Engineer: The target is a PD-(D/E)XK nuclease domain-containing protein from Parasutterella excrementihominis. Its sequence is: MITPPQVKDEASLRAYVQVYFSGAGLEPKVEQHNAHGRSDLEVSVGERHWVFEFKVSYDGKKEEETLSEGISQMKVRHYEEQGDFKELKRVVLVYSIPSRQFVKWKLLTF

The starting design, a 79-residue minibinder, is: SGVEFIRWLKRVADMPRILAVLFLAFVHHMPTRADARRFTRDFARIQGWSERRLAEAAERAARGDYRPVYDYMERELNR

The predicted pose of the binder on its target:
């Protein structure tokens, strides 16, 4: 149980990170925001709400396009402005299957 | 590179638990223990840990032991 299985897709990556957040004593949630079943990982810490969009690059060659896709998907989602949190942190992370690491990242400021 | 990712995390994650969780997600999926040692050393250096604490964390990571990072999270949780 020392090394988790390899990341195979967006759902598995999201699930692993959800486990890590739970292990840290946080209450992460997977939220669907459209009719096509697209999901993100959300967690509130104090007055901040974090939203993570995980994208996976399967070939390691279109990582910038993959990042842009995640940014676009994050921007079309409607996150509640009526929550009790004062700050929304929206983060897109691109994980590369070939290199087994996060290779692109962006914090959205709107 | 992984160092660029850790530096970015430090800048945007103003909460130790968020920072540590994303770091753990990064290192748990590394292809080798040598990579895990190196990135844990970089994590510890960015946190400003002493050279002794940094070396211990890196050596433990080489064995798959991330207790020093979990201890960091627990300490910051209790603040």
């Amino acid at each position: 149980m020392i090394t988790p299985p390899q990341v195979k897709d967006e759902a598995s990556l999201r699930a692993y990170v959800q486990v890590y957040f739970s292990g840290a004593g946080l209450e992460p949630k997977v939220e669907q925001h459209n009719a096509h079943g697209r999901s993100d990982l959300e967690v509130s810490v104090g007055e901040r709400h974090w939203v993570f969009e995980f994208k996976v690059s399967y070939d390691g060659k279109k990582e910038e396009e993959t990042l842009s896709e995640g940014i676009s998907q994050m921007k079309v989602r409607h996150y509640e402005e009526q929550g009790d949190f004062k700050e929304l942190k929206r983060v897109v992370l691109v994980y590369s299957i070939p290199s087994r690491q996060f290779v692109k990242w962006k914090l959205l400021t709107f | 590179s992984g160092v660029e990712f850790i530096r970015w995390l430090k800048r945007v994650a103003d909460m130790p638990r968020i920072l540590a969780v994303l770091f753990l997600a990064f290192v748990h999926h590394m292809p080798t223990r040598a990579d895990a040692r190196r990135f844990t050393r970089d994590f510890a250096r960015i946190q400003g840990w002493s050279e002794r604490r940094l070396a211990e964390a890196a050596e433990r990571a080489a064995r798959g032991d991330y207790r020093p990072v979990y201890d960091y999270m627990e300490r910051e949780l209790n603040r």

What is the site like?

Analyst: It is a largely hydrophobic surface, where a target helix carrying Y16, Y20 and F21 lies beside strands carrying W50, F52, L93, F102 and W105. The binder's first helix rests on the strands, and its second touches both helix and strands. All structures and outcomes here are computed rather than measured, with each edit's effect inferred from how a prediction rates the interface.

Engineer: What comes of G to E at position 2 with L to E at position 22?

Analyst: The pair is predicted to diminish binding sharply. In the starting design, binder G2 only grazes target Q101, while binder L22 sits against target F52. The variant cannot be placed reliably, so its contacts are unknown. Burying a charge beside an aromatic ring is a plausible cost, though the edits are not separated.

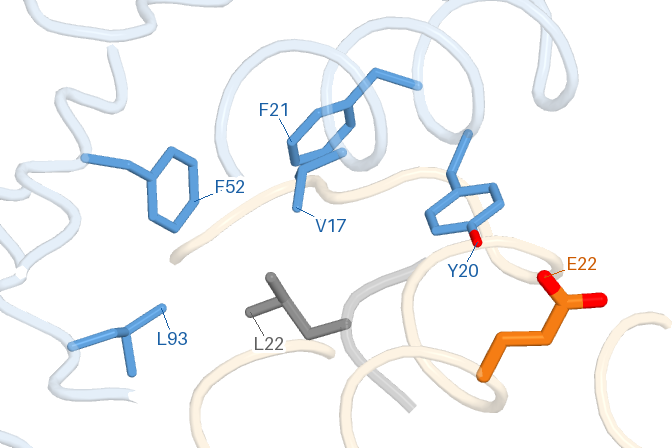
L to E at position 22, overlaid on the earlier design's pose, with the old side chain gray, the new one orange, and target V17, Y20, F21, F52 and L93 blue. The close-ups each come from a single predicted structure, whose polar contacts are dashed; only those that persist from model to model count as bonds in the text.

Engineer: And S to L at position 1 with R to Y at position 17?

Analyst: This design is predicted to diminish binding, so the start remains the running best. Binder S1 lightly brushes target Q101 and W105, and binder R17 lies against target L26. With no dependable pose for the variant, the contacts cannot say which edit matters.

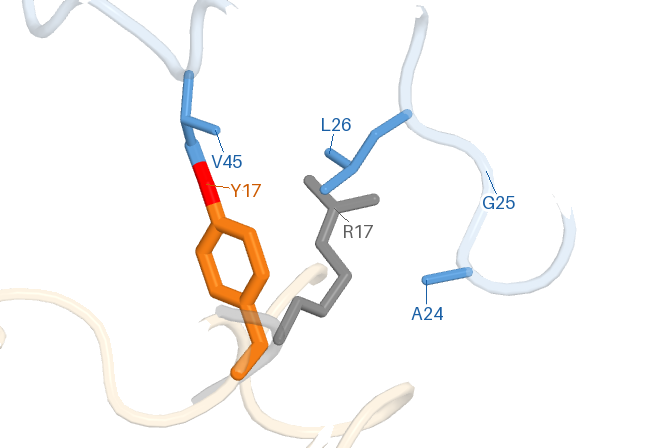
R to Y at position 17, with target A24, G25, L26 and V45.

Engineer: What about F to N at position 26?

Analyst: It is predicted to boost binding greatly, and it is carried forward. This second-helix position still touches target Q101 and F102, but asparagine adds a hydrogen bond to the F102 backbone. Binder H29 also gains one to the backbone of target P5. A small amide probably suits the strand's available backbone, which a phenyl ring cannot satisfy.

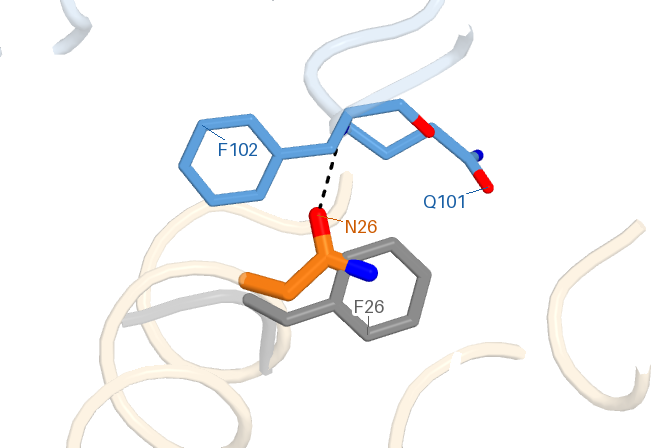
F to N at position 26, with target Q101 and F102.

Engineer: How do H to L at position 29 and M to Y at position 73 fare?

Analyst: Together they are predicted to diminish binding severely. Binder H29 hydrogen-bonds to target Y20 and the P5 backbone. Leucine stays against target V7 and Y16 but makes neither bond. In the binder's fifth helix, M73 touches target A24, whereas tyrosine finds no stable partner. The lost bonds are a likely cause, but either edit could contribute.

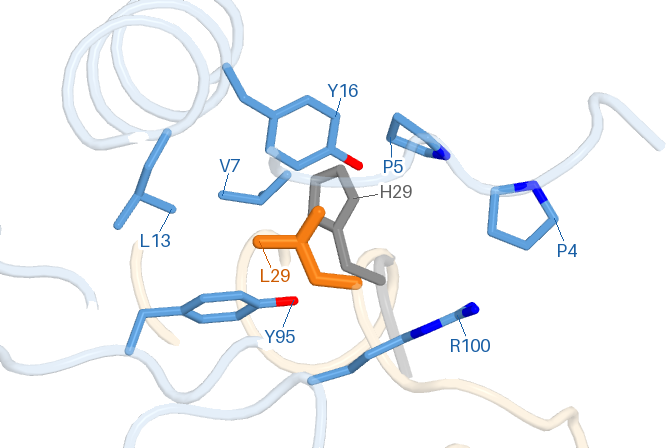
H to L at position 29, with target residues including P5, V7, Y16 and Y95.

Engineer: What does A to Y at position 13 do?

Analyst: That edit is predicted to diminish binding by a wide margin. Alanine, in the binder loop after the first helix, scarcely reaches target W50. Tyrosine does reach it, but binder L22 loses target F52 and binder M73 loses target A24. The large ring may shift the binder, at a cost that a new hydrogen bond from binder R17 to the target G25 backbone cannot repay.

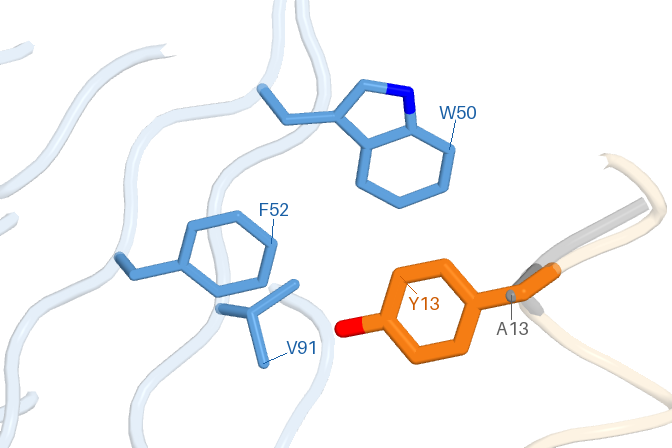
A to Y at position 13, with target W50, F52 and V91.

Engineer: And S to F at position 1?

Analyst: It is predicted to diminish binding strongly. The binder's first residue trades a glancing touch on target W105 for packing against target V103. Those contacts do not explain so large a loss.

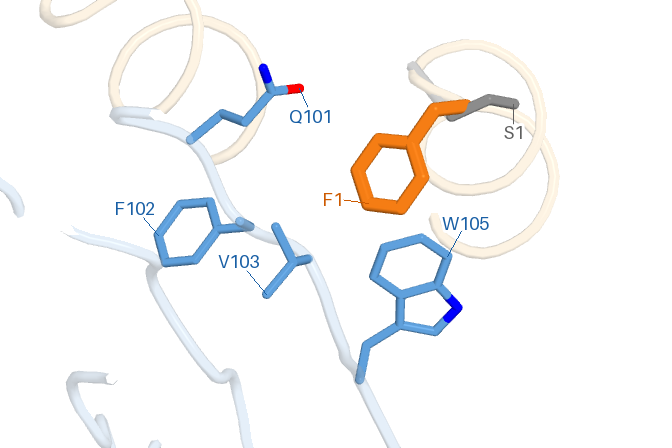
S to F at position 1, with target Q101, F102, V103 and W105.

Engineer: What happens with W to A at position 8 and M to D at position 15?

Analyst: The combination is predicted to diminish binding. Binder W8, in the first helix, spans target V91, L93, W105, K106 and L107, while alanine reaches only W105. Binder loop position 15 touches target V45 either way, and binder M30 loses target Q101. Removing the broad indole plausibly leaves hydrophobic surface uncovered, though this design does not isolate that edit.

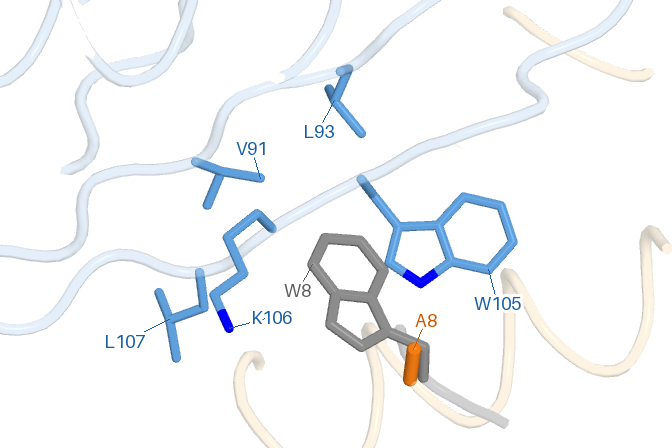
W to A at position 8, with target V91, L93, W105, K106 and L107.

Engineer: How about N to E at position 26?

Analyst: Glutamate is predicted to diminish binding greatly. It keeps the contacts with target Q101 and F102, including the backbone hydrogen bond. Elsewhere, binder L22 gains target L93 and binder M30 loses target Q101. The bond alone is evidently not enough, and I infer that this spot prefers a short, neutral partner to a longer, charged one.

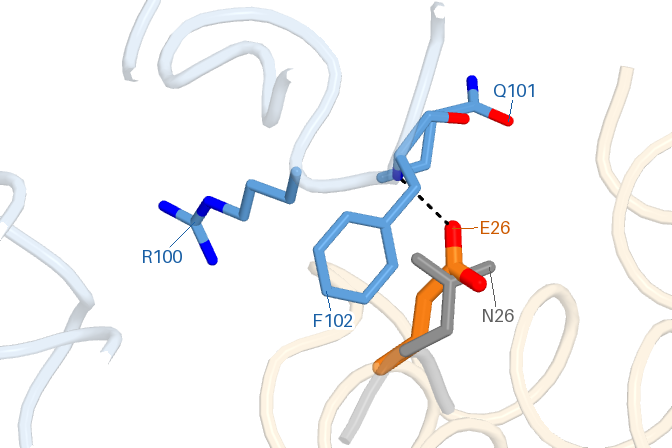
N to E at position 26, with target R100, Q101 and F102.

Engineer: What of F to I at position 5 with P to A at position 31?

Analyst: These edits are predicted to diminish binding steeply. Isoleucine in the first helix still meets target F102 and W105, but lacks an aromatic face. Alanine in the loop still meets target R100, but the backbone hydrogen bond to it disappears, as does binder M30's contact with target Q101. Poorer ring packing, a looser loop or both could be responsible.

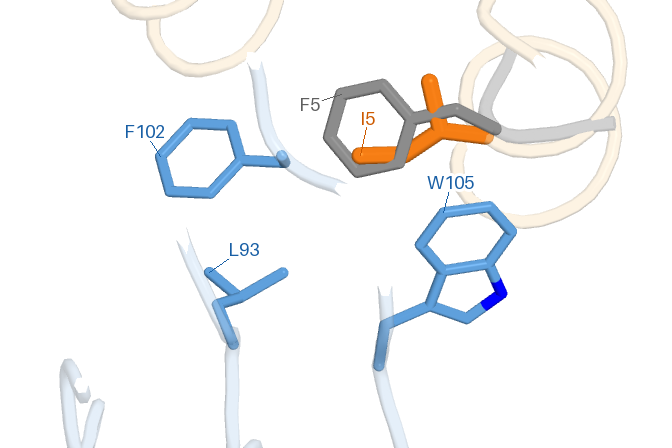
F to I at position 5, with target L93, F102 and W105.

Engineer: And V to L at position 21?

Analyst: This is predicted to diminish binding. Binder V21, in the second helix, rests against target Y20 and F21. Leucine also reaches target A24, but binder H29 loses its hydrogen bond to the target P5 backbone. The longer side chain may nudge the helix out of position.

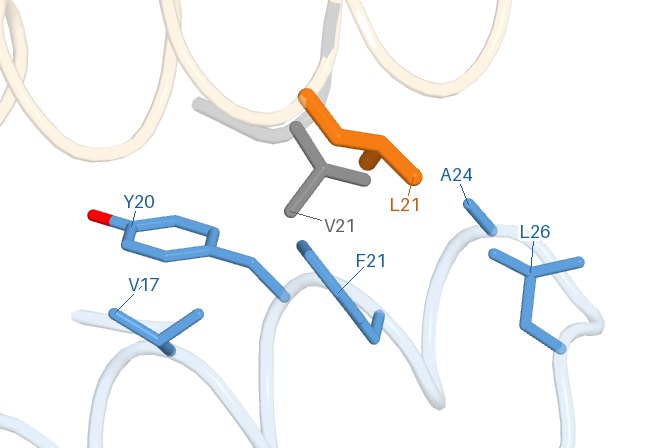
V to L at position 21, with target V17, Y20, F21, A24 and L26.

Engineer: What does M to I at position 73 give?

Analyst: Isoleucine is predicted to diminish binding. Both side chains touch target A24, and binder L77 now joins them, so the contacts offer no clear reason. The running best still carries only the asparagine edit.

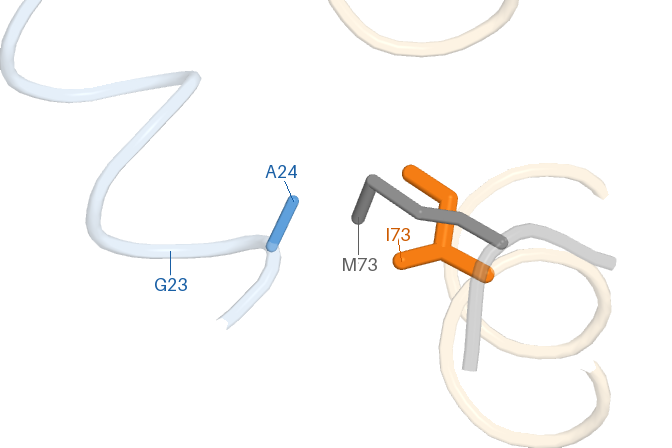
M to I at position 73, with target G23 and A24.

Engineer: How do A to V at position 13 and H to L at position 28 fare?

Analyst: They are predicted to boost binding, and both enter the running best. Valine settles against target W50, which alanine hardly reaches, without the losses seen with tyrosine. Leucine in the second helix keeps histidine's contacts with target P4 and Y20. Moderately sized hydrophobic groups plausibly suit both spots, but neither edit can take the credit alone.

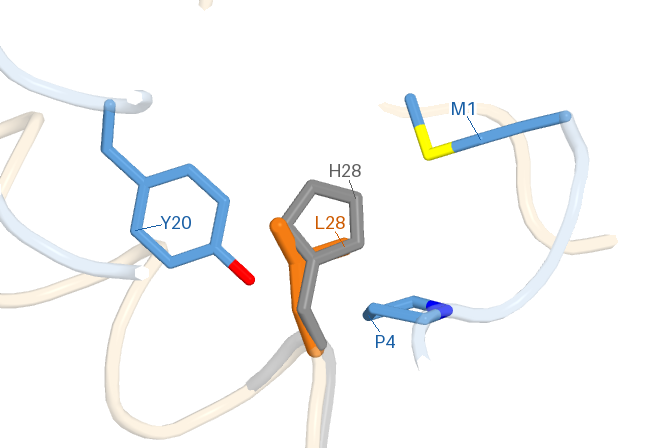
H to L at position 28, with target M1, P4 and Y20.

Engineer: What about R to Y at position 17 by itself?

Analyst: Alone, it is predicted to diminish binding. Tyrosine lies against target L26 as arginine does, but neighboring binder I18 loses target V45. A rigid ring may fit this edge less well than a flexible chain, which is consistent with the earlier paired design.

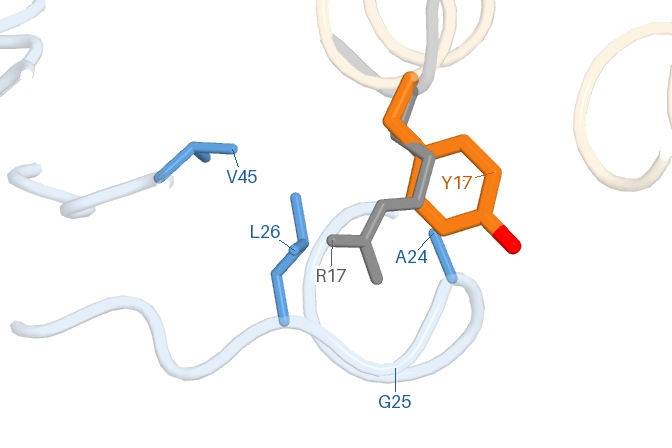
R to Y at position 17, beside target A24, G25, L26 and V45.

Engineer: And M to D at position 15 by itself?

Analyst: This edit is predicted to boost binding, and it is kept. Methionine touches target V45, R48 and W50. Aspartate retains only V45, while binder H29 gains packing and a backbone hydrogen bond with target Y95. A negative charge near target R48 may help, although aspartate forms no salt bridge here. The result also points to removing binder W8 as the earlier pair's problem, though the background differs.

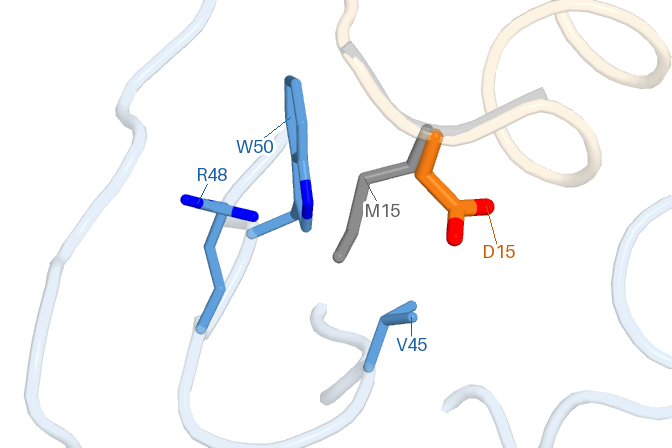
M to D at position 15, with target V45, R48 and W50.

Engineer: What comes of V to L at position 21 with M to I at position 30?

Analyst: That pairing is predicted to diminish binding heavily. In the running best, binder V21 meets target Y20 and F21, and binder loop residue M30 just skims target R100. No trustworthy placement emerges for the variant. Leucine is unfavorable alone in an earlier design, but isoleucine's share is unknown.

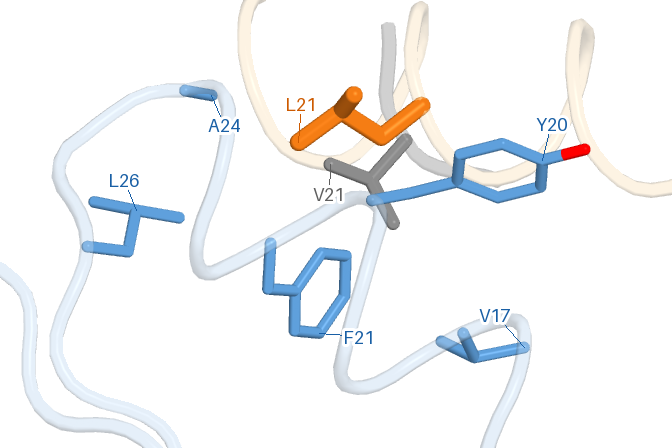
V to L at position 21, beside target V17, Y20, F21, A24 and L26.

Engineer: How about E to D at position 4 with D to I at position 14?

Analyst: Predicted binding is essentially unchanged, so neither is kept. Binder position 4 stays against target W105. Isoleucine in the loop replaces the salt bridge to target R48 with packing, while binder D15 takes over that bridge and hydrogen-bonds to target W50. The neighboring acid appears to compensate.

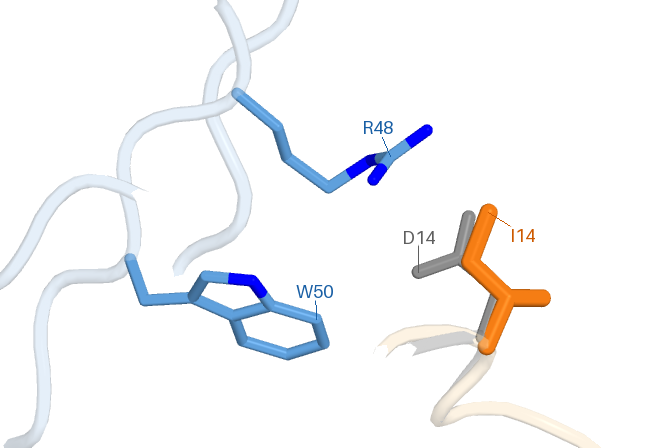
D to I at position 14, with target R48 and W50.

Engineer: And E to V at position 4?

Analyst: It is predicted to leave binding about the same, and the running best stands. Valine in the first helix leans on target W105 as glutamate does, and binder D14 adds packing against target R48. The W105 contact seems not to need a charge.

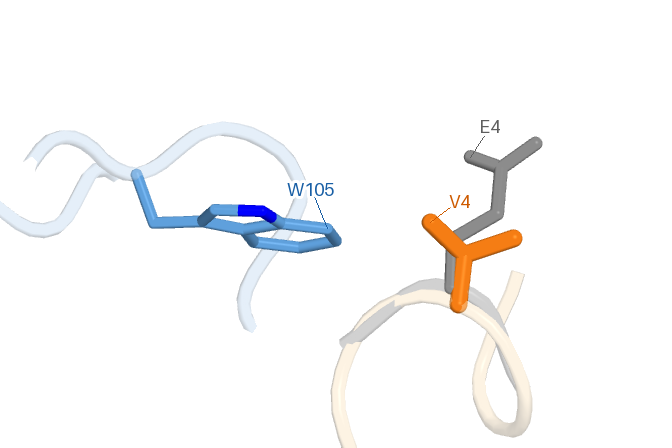
E to V at position 4, with target W105.

Engineer: Which design ranks highest overall?

Analyst: The one carrying A to V at position 13, M to D at position 15, F to N at position 26 and H to L at position 28. Together these are predicted to boost binding greatly over the start, with a confidently modelled interface. Its sequence is: SGVEFIRWLKRVVDDPRILAVLFLANVLHMPTRADARRFTRDFARIQGWSERRLAEAAERAARGDYRPVYDYMERELNR

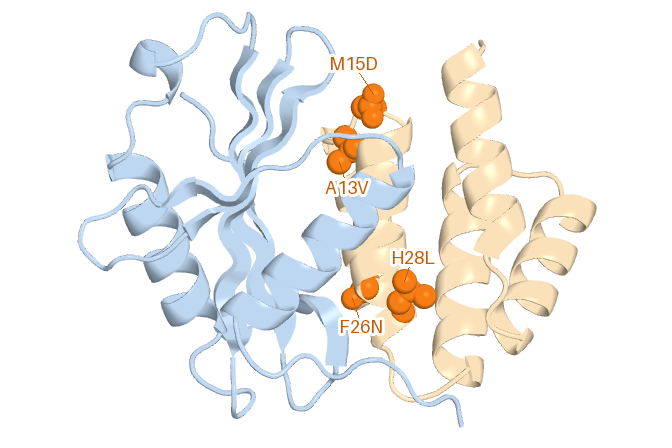
The whole final complex, with the target pale blue, the binder pale orange and side chains that differ from the start as orange spheres.

Engineer: So what does this target want from a binder?

Analyst: The predictions favor a hydrophobic core with well-placed polar groups around it. Aromatic binder F5 and W8 cover the strands around target L93 and W105. Aliphatic binder I18, V21 and L22 meet target Y20, F21, W50 and F52. Binder V13 and L28 add modest hydrophobic groups, supported only as a pair.

Among polar positions, they favor a short, neutral amide at binder 26 for the target F102 backbone, histidine at binder 29 for target P5, Y20 and Y95, and an acid in the loop at binder 14 or 15 near target R48. Binder position 4 tolerates either acid or valine.

They disfavor aromatic rings at binder positions 1, 13, 17 and 26, glutamate at 26, leucine at 21 and isoleucine at 73. Paired edits also caution against charging binder 22, shrinking 5 or 8, or replacing H29 or P31. An added contact is not necessarily a predicted gain, particularly when it comes with losses elsewhere.